Side-chain swaps at a nanobody interface with small, acid-soluble spore protein H 1

The starting design was a 123-residue nanobody (VHH) seated against the strands and adjoining loops of small, acid-soluble spore protein H 1 from Clostridium botulinum. All structures here were modelled, so every effect on binding is a prediction, not a measurement.

Target sequence: MDASRASQLINSKASYVYCKGKPVIIKSVDESSKMATVQSVDNGATMIAPLNDIRESGVINNQNS

Starting nanobody sequence: EVQLVESGGGLVQPGGSLTLSCAASGFAVSTSLMAWYRQAPGKKRELVAYITSSGETDYMDSVKGRFTISRDNAKNSVYLQMNSLRAEDTAVYYCAKHDAVLIYGTWRPKTYWGQGTLVTVSS

Residues are numbered sequentially along each chain, not by an antibody scheme, and all swaps were in the binder. In its CDR3 loop, Trp107 made backbone hydrogen bonds to target Ser28 and Thr37, while His98 and Pro109 rested on the hydrophobic target residues Met35 and Ile48. Leu33 of CDR1 also met target Ile48. In CDR2, Tyr50 hydrogen-bonded to target Lys20 and Asp53, and Asp58 formed a salt bridge with that lysine despite lying near the like-charged aspartate. The nanobody framework placed Tyr37 and Trp113 against target Ser33, and Leu47 against target Pro50.

The variant p.His98Phe + p.Pro109Ile scored level with the starting design. Binder Phe98 covered target Met35 and Ile48 as histidine had, while Ile109 kept most of the proline's contacts but no longer reached target Ser28 or Thr37. Some packing was gained elsewhere, but hydrogen bonds to target Lys20 and Thr37 were lost, so the changes may have cancelled. Neither swap was kept.

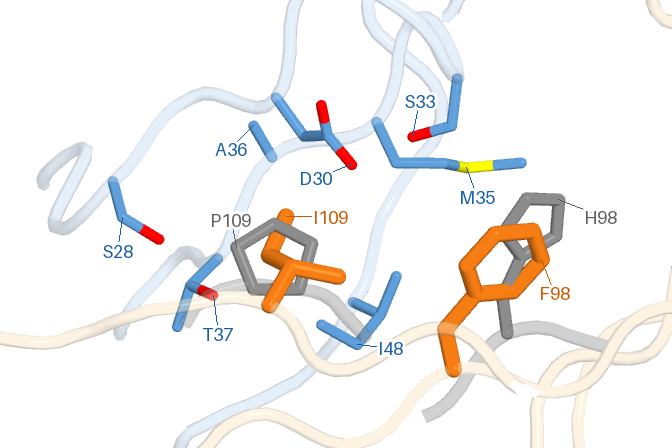
The swaps p.His98Phe + p.Pro109Ile near target Met35, Thr37 and Ile48, with old side chains in gray, new ones in orange and target residues in blue. Dashes in these pictures mark polar contacts in a single prediction; the discussion ignores those that don't recur across predictions.

With p.Arg108Gln + p.Pro109His, the modelled interface deteriorated. Binder residue 108 only grazed the target in either form. His109 made hydrogen bonds to target Ser28 and Thr37, but binder Trp107 lost its hold on that threonine and Tyr50 its bond to target Asp53. The new polar contacts apparently did not repay those displaced, and the starting design stood.

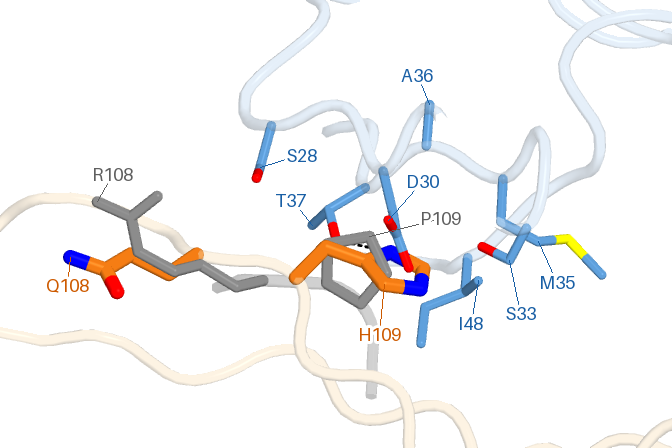
The swaps p.Arg108Gln + p.Pro109His with target Ser28, Asp30, Met35 and Thr37.

The predicted effect of p.Ala100Thr + p.Arg108Ser was strongly negative. Both original residues lay at the fringe of the interface near target Thr37, yet the variant could not be placed reliably on the target. Their faint contacts did not explain so large a loss.

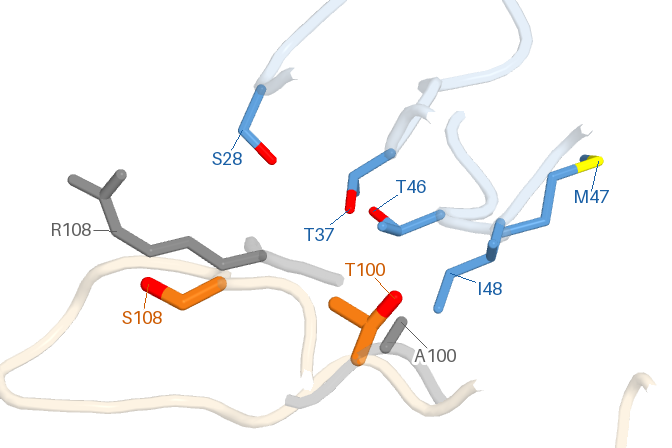
The swaps p.Ala100Thr + p.Arg108Ser beside target Ser28, Thr37 and Ile48.

The variant p.Trp107Tyr + p.Pro109Val scored far above the starting design and became the best design so far. Binder Tyr107 preserved the tryptophan's backbone bonds and its packing against target Thr37 and Thr46. Val109 touched a narrower patch than proline had, comprising target Asp30, Met35 and Ala36, while binder Leu33 now reached target Met35 and binder Ala100 reached target Ile48. A smaller ring and a compact, strand-favoring valine may have let the loop settle better, although their contributions could not be separated.

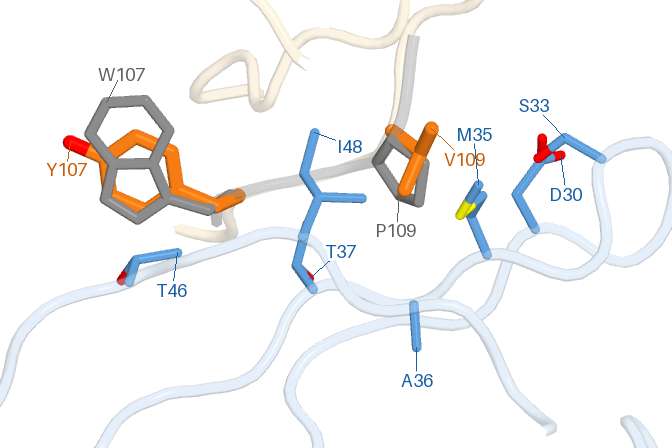
The swaps p.Trp107Tyr + p.Pro109Val with target Met35, Ala36, Thr37 and Thr46.

On that background, p.Thr106Glu + p.Arg108His made the modelled interface deteriorate sharply. Binder Thr106 had brushed target Lys27 and Ser28, whereas glutamate found no lasting partner, even with the lysine nearby. His108 stayed as peripheral as arginine. The cost may have been indirect, because binder Tyr107 lost its backbone bond to target Thr37, and Leu33 and Trp113 lost packing against target Met35 and Ser33, respectively.

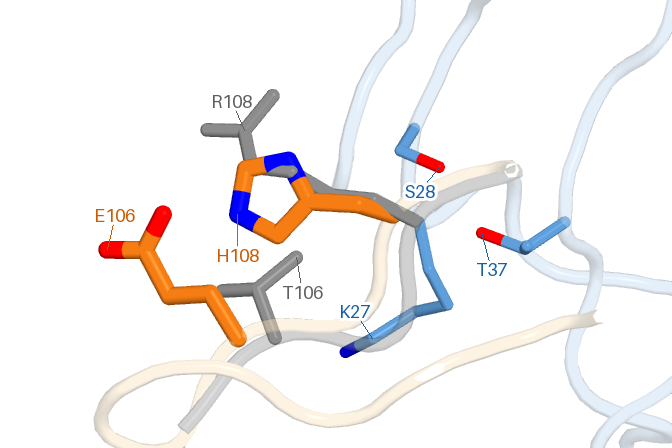
The swaps p.Thr106Glu + p.Arg108His near target Lys27, Ser28 and Thr37.

For p.Leu33Tyr + p.Asp99Met, the predicted effect was slightly positive, and both swaps were carried forward. Binder Tyr33 lay on target Met35 and Ile48 as leucine had, and residue 99 remained in only marginal contact with that isoleucine. Framework Arg45 gained a backbone hydrogen bond to target Lys34. A broad ring may have covered the hydrophobic patch better, though removing a nearby charge could also have helped.

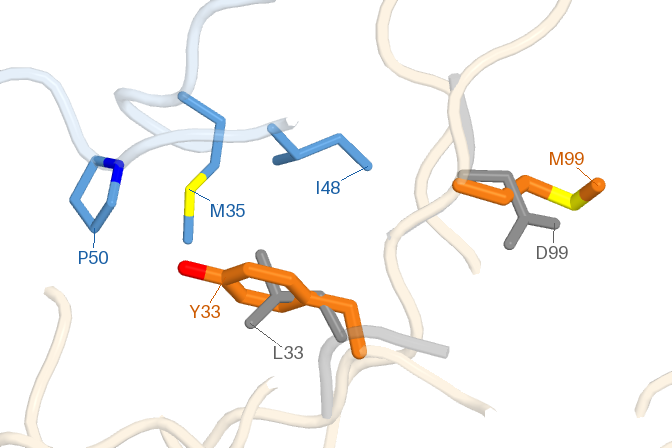
The swaps p.Leu33Tyr + p.Asp99Met with target Met35, Ile48 and Pro50.

The variant p.Tyr50Asn + p.His98Phe scored far below the best design so far. The short binder Asn50 lost the tyrosine's hydrogen bonds to target Lys20 and Asp53 and scarcely reached target Pro50. Binder Phe98 stayed on target Met35 but traded Ile48 for Ser33. Loss of the tyrosine, which supplied both a packing surface and a hydroxyl, was a plausible cause, but it was not tested alone.

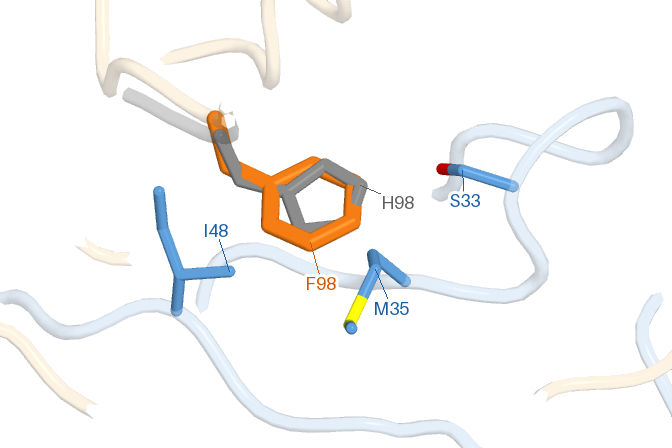
The swap p.His98Phe beside target Ser33, Met35 and Ile48.

Introducing p.Ala28Arg + p.Ser54Gly had a neutral predicted effect. Neither binder position held a steady contact before or after. Binder Glu56 gained a salt bridge to target Lys20 while Arg45 lost its bond to target Lys34, and the swaps were not retained.

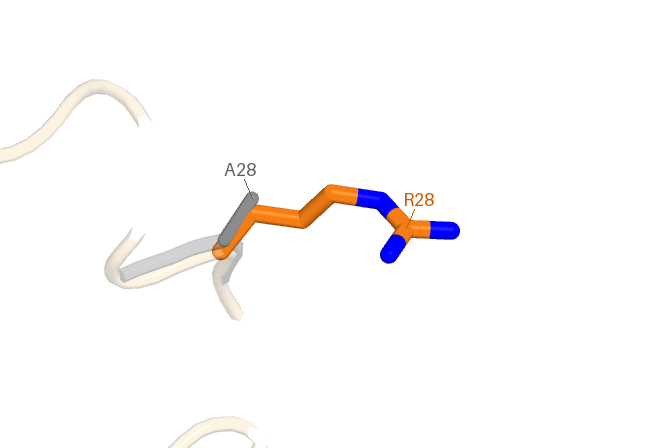
The swap p.Ala28Arg, with no target residue near enough to be drawn.

The modelled interface deteriorated severely with p.Tyr50Arg + p.Asp58Lys. The original binder residues had both engaged target Lys20, by a hydrogen bond and a salt bridge, and the variant had no dependable binding position. Putting two positive side chains beside a lysine probably turned attraction into repulsion, outweighing any benefit from the neighboring target Asp53.

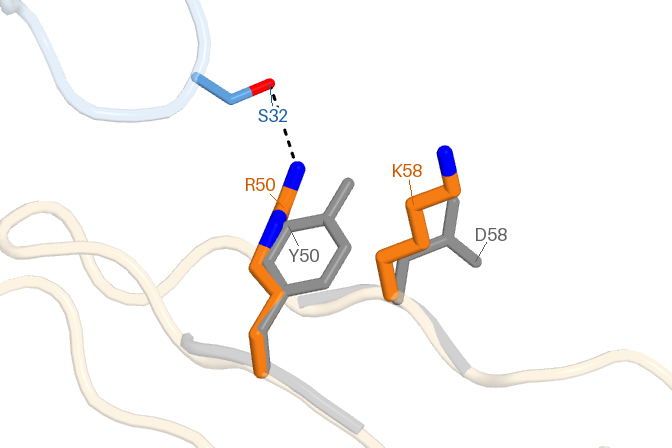
The swaps p.Tyr50Arg + p.Asp58Lys near target Ser32, with the old binder laid onto the new pose.

The pair p.Arg108Asn + p.Val109His had a large negative predicted effect. Binder Val109 had fitted against target Asp30, Met35 and Ala36, and after the swaps the arrangement of the complex became uncertain. Histidine may have been too bulky or polar for that site, but here, as in the earlier His109 variant, binder Arg108 was also removed.

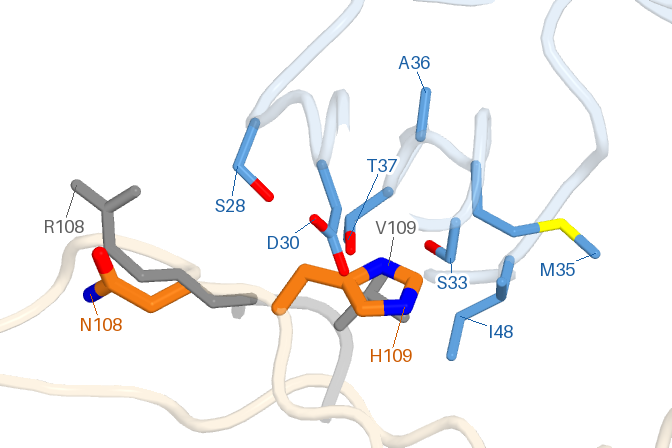
The swaps p.Arg108Asn + p.Val109His with target Ser28, Asp30, Met35 and Ala36.

With p.Tyr33Phe + p.Met99Asp, the variant scored on a par with the best design so far and did not replace it. Binder Phe33 kept target Met35 and Ile48 and added Pro50, while the restored Asp99 remained marginal. Neither the hydroxyl nor the methionine appeared necessary, which suggested that the earlier small gain came from the aromatic ring at binder position 33.

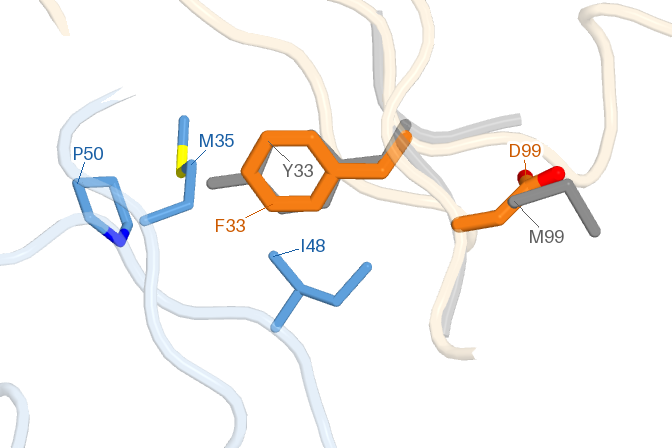
The swaps p.Tyr33Phe + p.Met99Asp near target Met35, Ile48 and Pro50.

The predicted effect of p.Ser54Gly + p.Tyr104Asp was negligible, and neither swap was adopted. Although both binder positions lay in CDR loops, neither engaged the target steadily in its old or new form. Added packing between binder Tyr50 and target Asp53 brought no evident benefit.

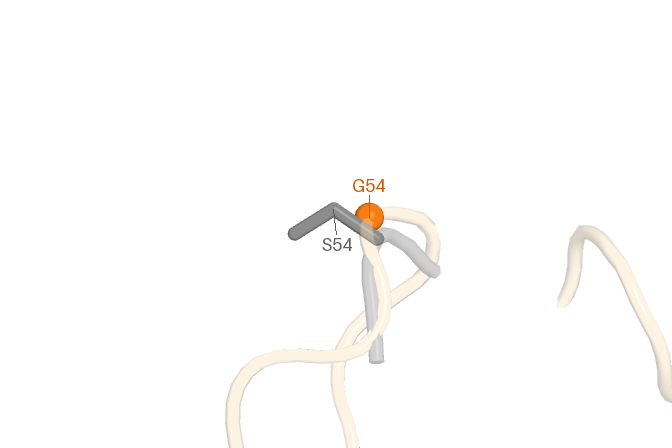
The swap p.Ser54Gly, with no target residue within drawing range.

The variant p.Thr106Ser + p.Tyr107His scored below the best design so far. Binder His107 retained the backbone bonds and the packing against target Thr37 and Thr46, and Ser106 gave up only a glancing contact with target Ser28. The contacts therefore offered little explanation for the decline.

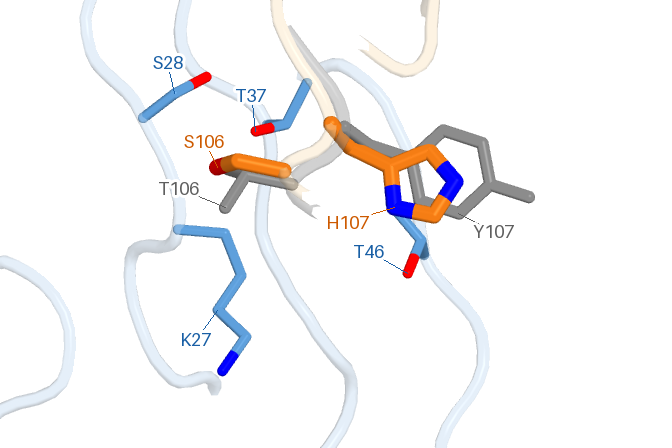
The swaps p.Thr106Ser + p.Tyr107His with target Lys27, Ser28, Thr37 and Thr46.

Under p.Tyr33Phe + p.Arg108Lys, the modelled interface held steady, and the best design so far was unchanged. Binder Phe33 again extended to target Pro50, and Lys108 leaned on target Ser28, which arginine had only skimmed. Variants with glutamine, serine, histidine or asparagine at binder position 108 had all lost ground, so a long, positive side chain may matter there, although each carried a second swap.

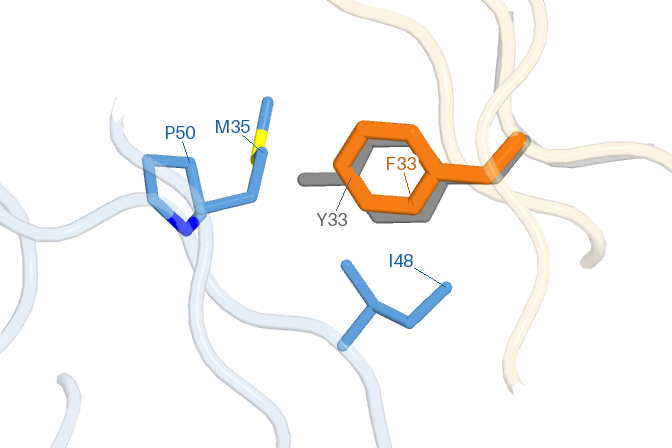
The swap p.Tyr33Phe beside target Met35, Ile48 and Pro50.

Combining p.His98Phe + p.Val109Ile gave a negative predicted effect. Binder Ile109 reached beyond the valine's patch to target Thr37 and Ile48, while residue 98 lost its contact with target Ile48 and Arg45 its bond to target Lys34. The two larger side chains may have competed for the same surface. This pair had merely matched the starting histidine and proline, consistent with a preference for histidine and valine.

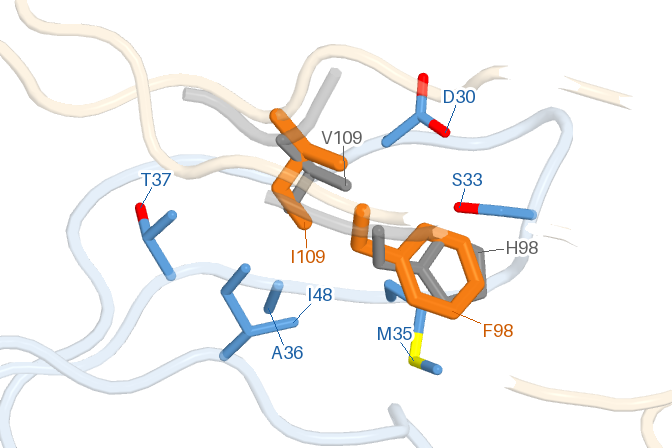
The swaps p.His98Phe + p.Val109Ile with target Met35, Thr37 and Ile48.

The variant p.Thr106Ile + p.Tyr107Pro scored about the same as the best design so far and was not carried forward. Binder Ile106 remained peripheral. Pro107 kept the backbone bonds to target Ser28 and Thr37 and the packing against Thr37 and Thr46, and it also met target Lys27. An aromatic ring thus seemed dispensable at this position.

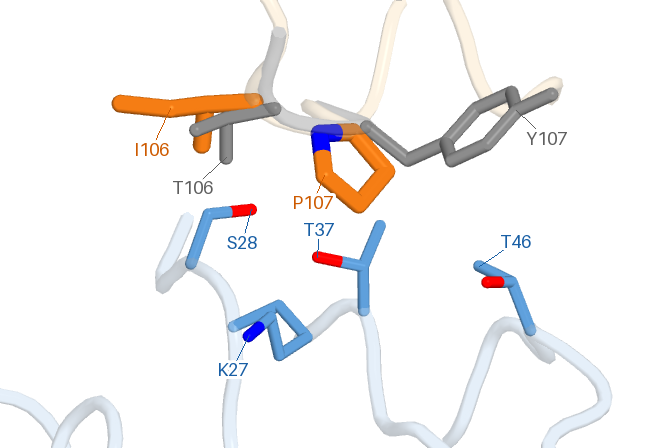
The swaps p.Thr106Ile + p.Tyr107Pro near target Lys27, Ser28, Thr37 and Thr46.

With p.Ala100Ile + p.Tyr107Pro, the modelled interface improved slightly, giving a new best design so far. Where binder Ala100 had packed only against target Ile48, isoleucine spanned target Thr37, Thr46, Met47 and Ile48, although binder His98 lost contact with the last of these. Pro107 behaved as in the preceding variant. That comparison pointed to fuller hydrophobic coverage by Ile100 as the likely benefit, without strictly isolating it.

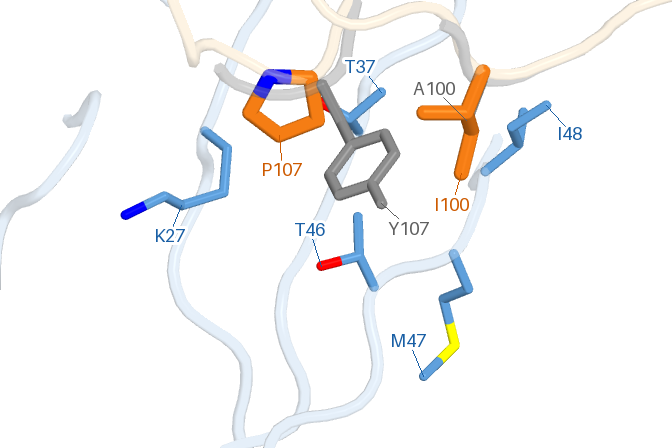
The swaps p.Ala100Ile + p.Tyr107Pro with target Lys27, Thr37, Thr46, Met47 and Ile48.

Against this design, p.Val109Gln + p.Thr111Asn had a strongly negative predicted effect. Binder Val109 had rested on target Met35 and Ala36, with Thr111 just at the edge of target Asp30 and Ser33. No trustworthy complex emerged for the variant, possibly because a longer, polar glutamine was poorly suited to the valine's nonpolar seat.

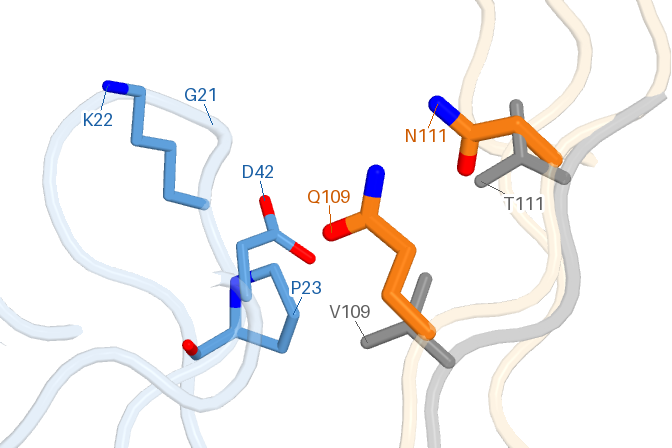
The swaps p.Val109Gln + p.Thr111Asn near target Gly21, Lys22, Pro23 and Asp42, with the old binder laid onto the new pose.

The variant p.His98Thr + p.Pro107Gln scored far below the best design so far. Binder Thr98 kept target Met35 and regained Ile48, but Gln107 touched only target Thr46 and lost the backbone bonds to Ser28 and Thr37. Binder Val109 picked up a backbone bond to target Ser28, suggesting that the loop had shifted unfavorably along the strand. Either swap could have contributed.

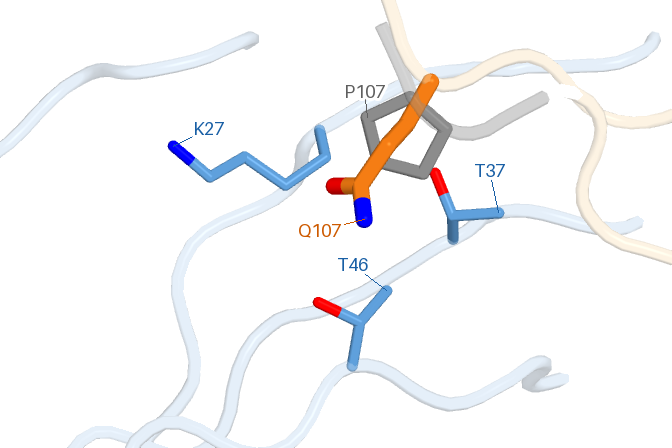
The swap p.Pro107Gln beside target Lys27, Thr37 and Thr46.

The best design overall differed from the start by p.Leu33Tyr + p.Asp99Met + p.Ala100Ile + p.Trp107Pro + p.Pro109Val. It scored far above the starting design, and its interface was predicted with confidence.

Final nanobody sequence: EVQLVESGGGLVQPGGSLTLSCAASGFAVSTSYMAWYRQAPGKKRELVAYITSSGETDYMDSVKGRFTISRDNAKNSVYLQMNSLRAEDTAVYYCAKHMIVLIYGTPRVKTYWGQGTLVTVSS

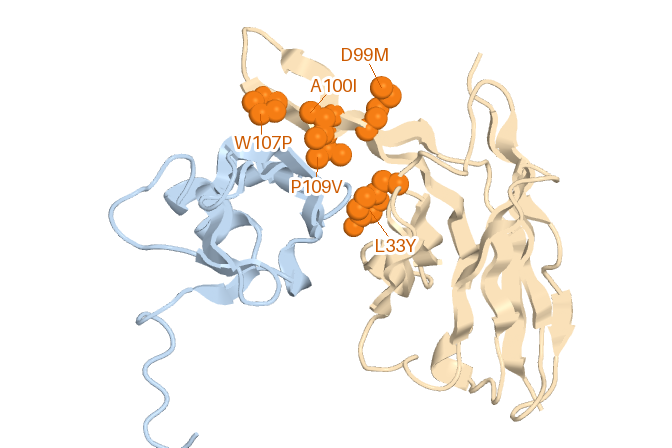
The whole final complex, with the target in pale blue, the binder in pale orange and side chains that differ from the start as orange spheres.

Taken together, the predictions favored a binder that covered the hydrophobic surface around target Met35 and Ile48 while keeping polar anchors beside it. On the binder, that meant tyrosine or phenylalanine at 33, histidine retained at 98, a larger aliphatic residue such as isoleucine at 100 and a compact valine at 109. Tyrosine or proline at 107 supported the backbone bonds to target Ser28 and Thr37. Binder Tyr50 and Asp58 supplied the hydroxyl and negative charge facing target Lys20, and framework Tyr37, Leu47 and Trp113 completed the footprint around target Ser33 and Pro50.

Because the swaps came in pairs, preferences at single positions remained inferences. The predictions disfavored variants with histidine or glutamine at binder position 107 or 109, without arginine or lysine at 108, with a short side chain at 50, or with positive charges at both 50 and 58. Swaps at binder positions 28, 54 and 104, which made no steady contact with the target, offered no predicted gain.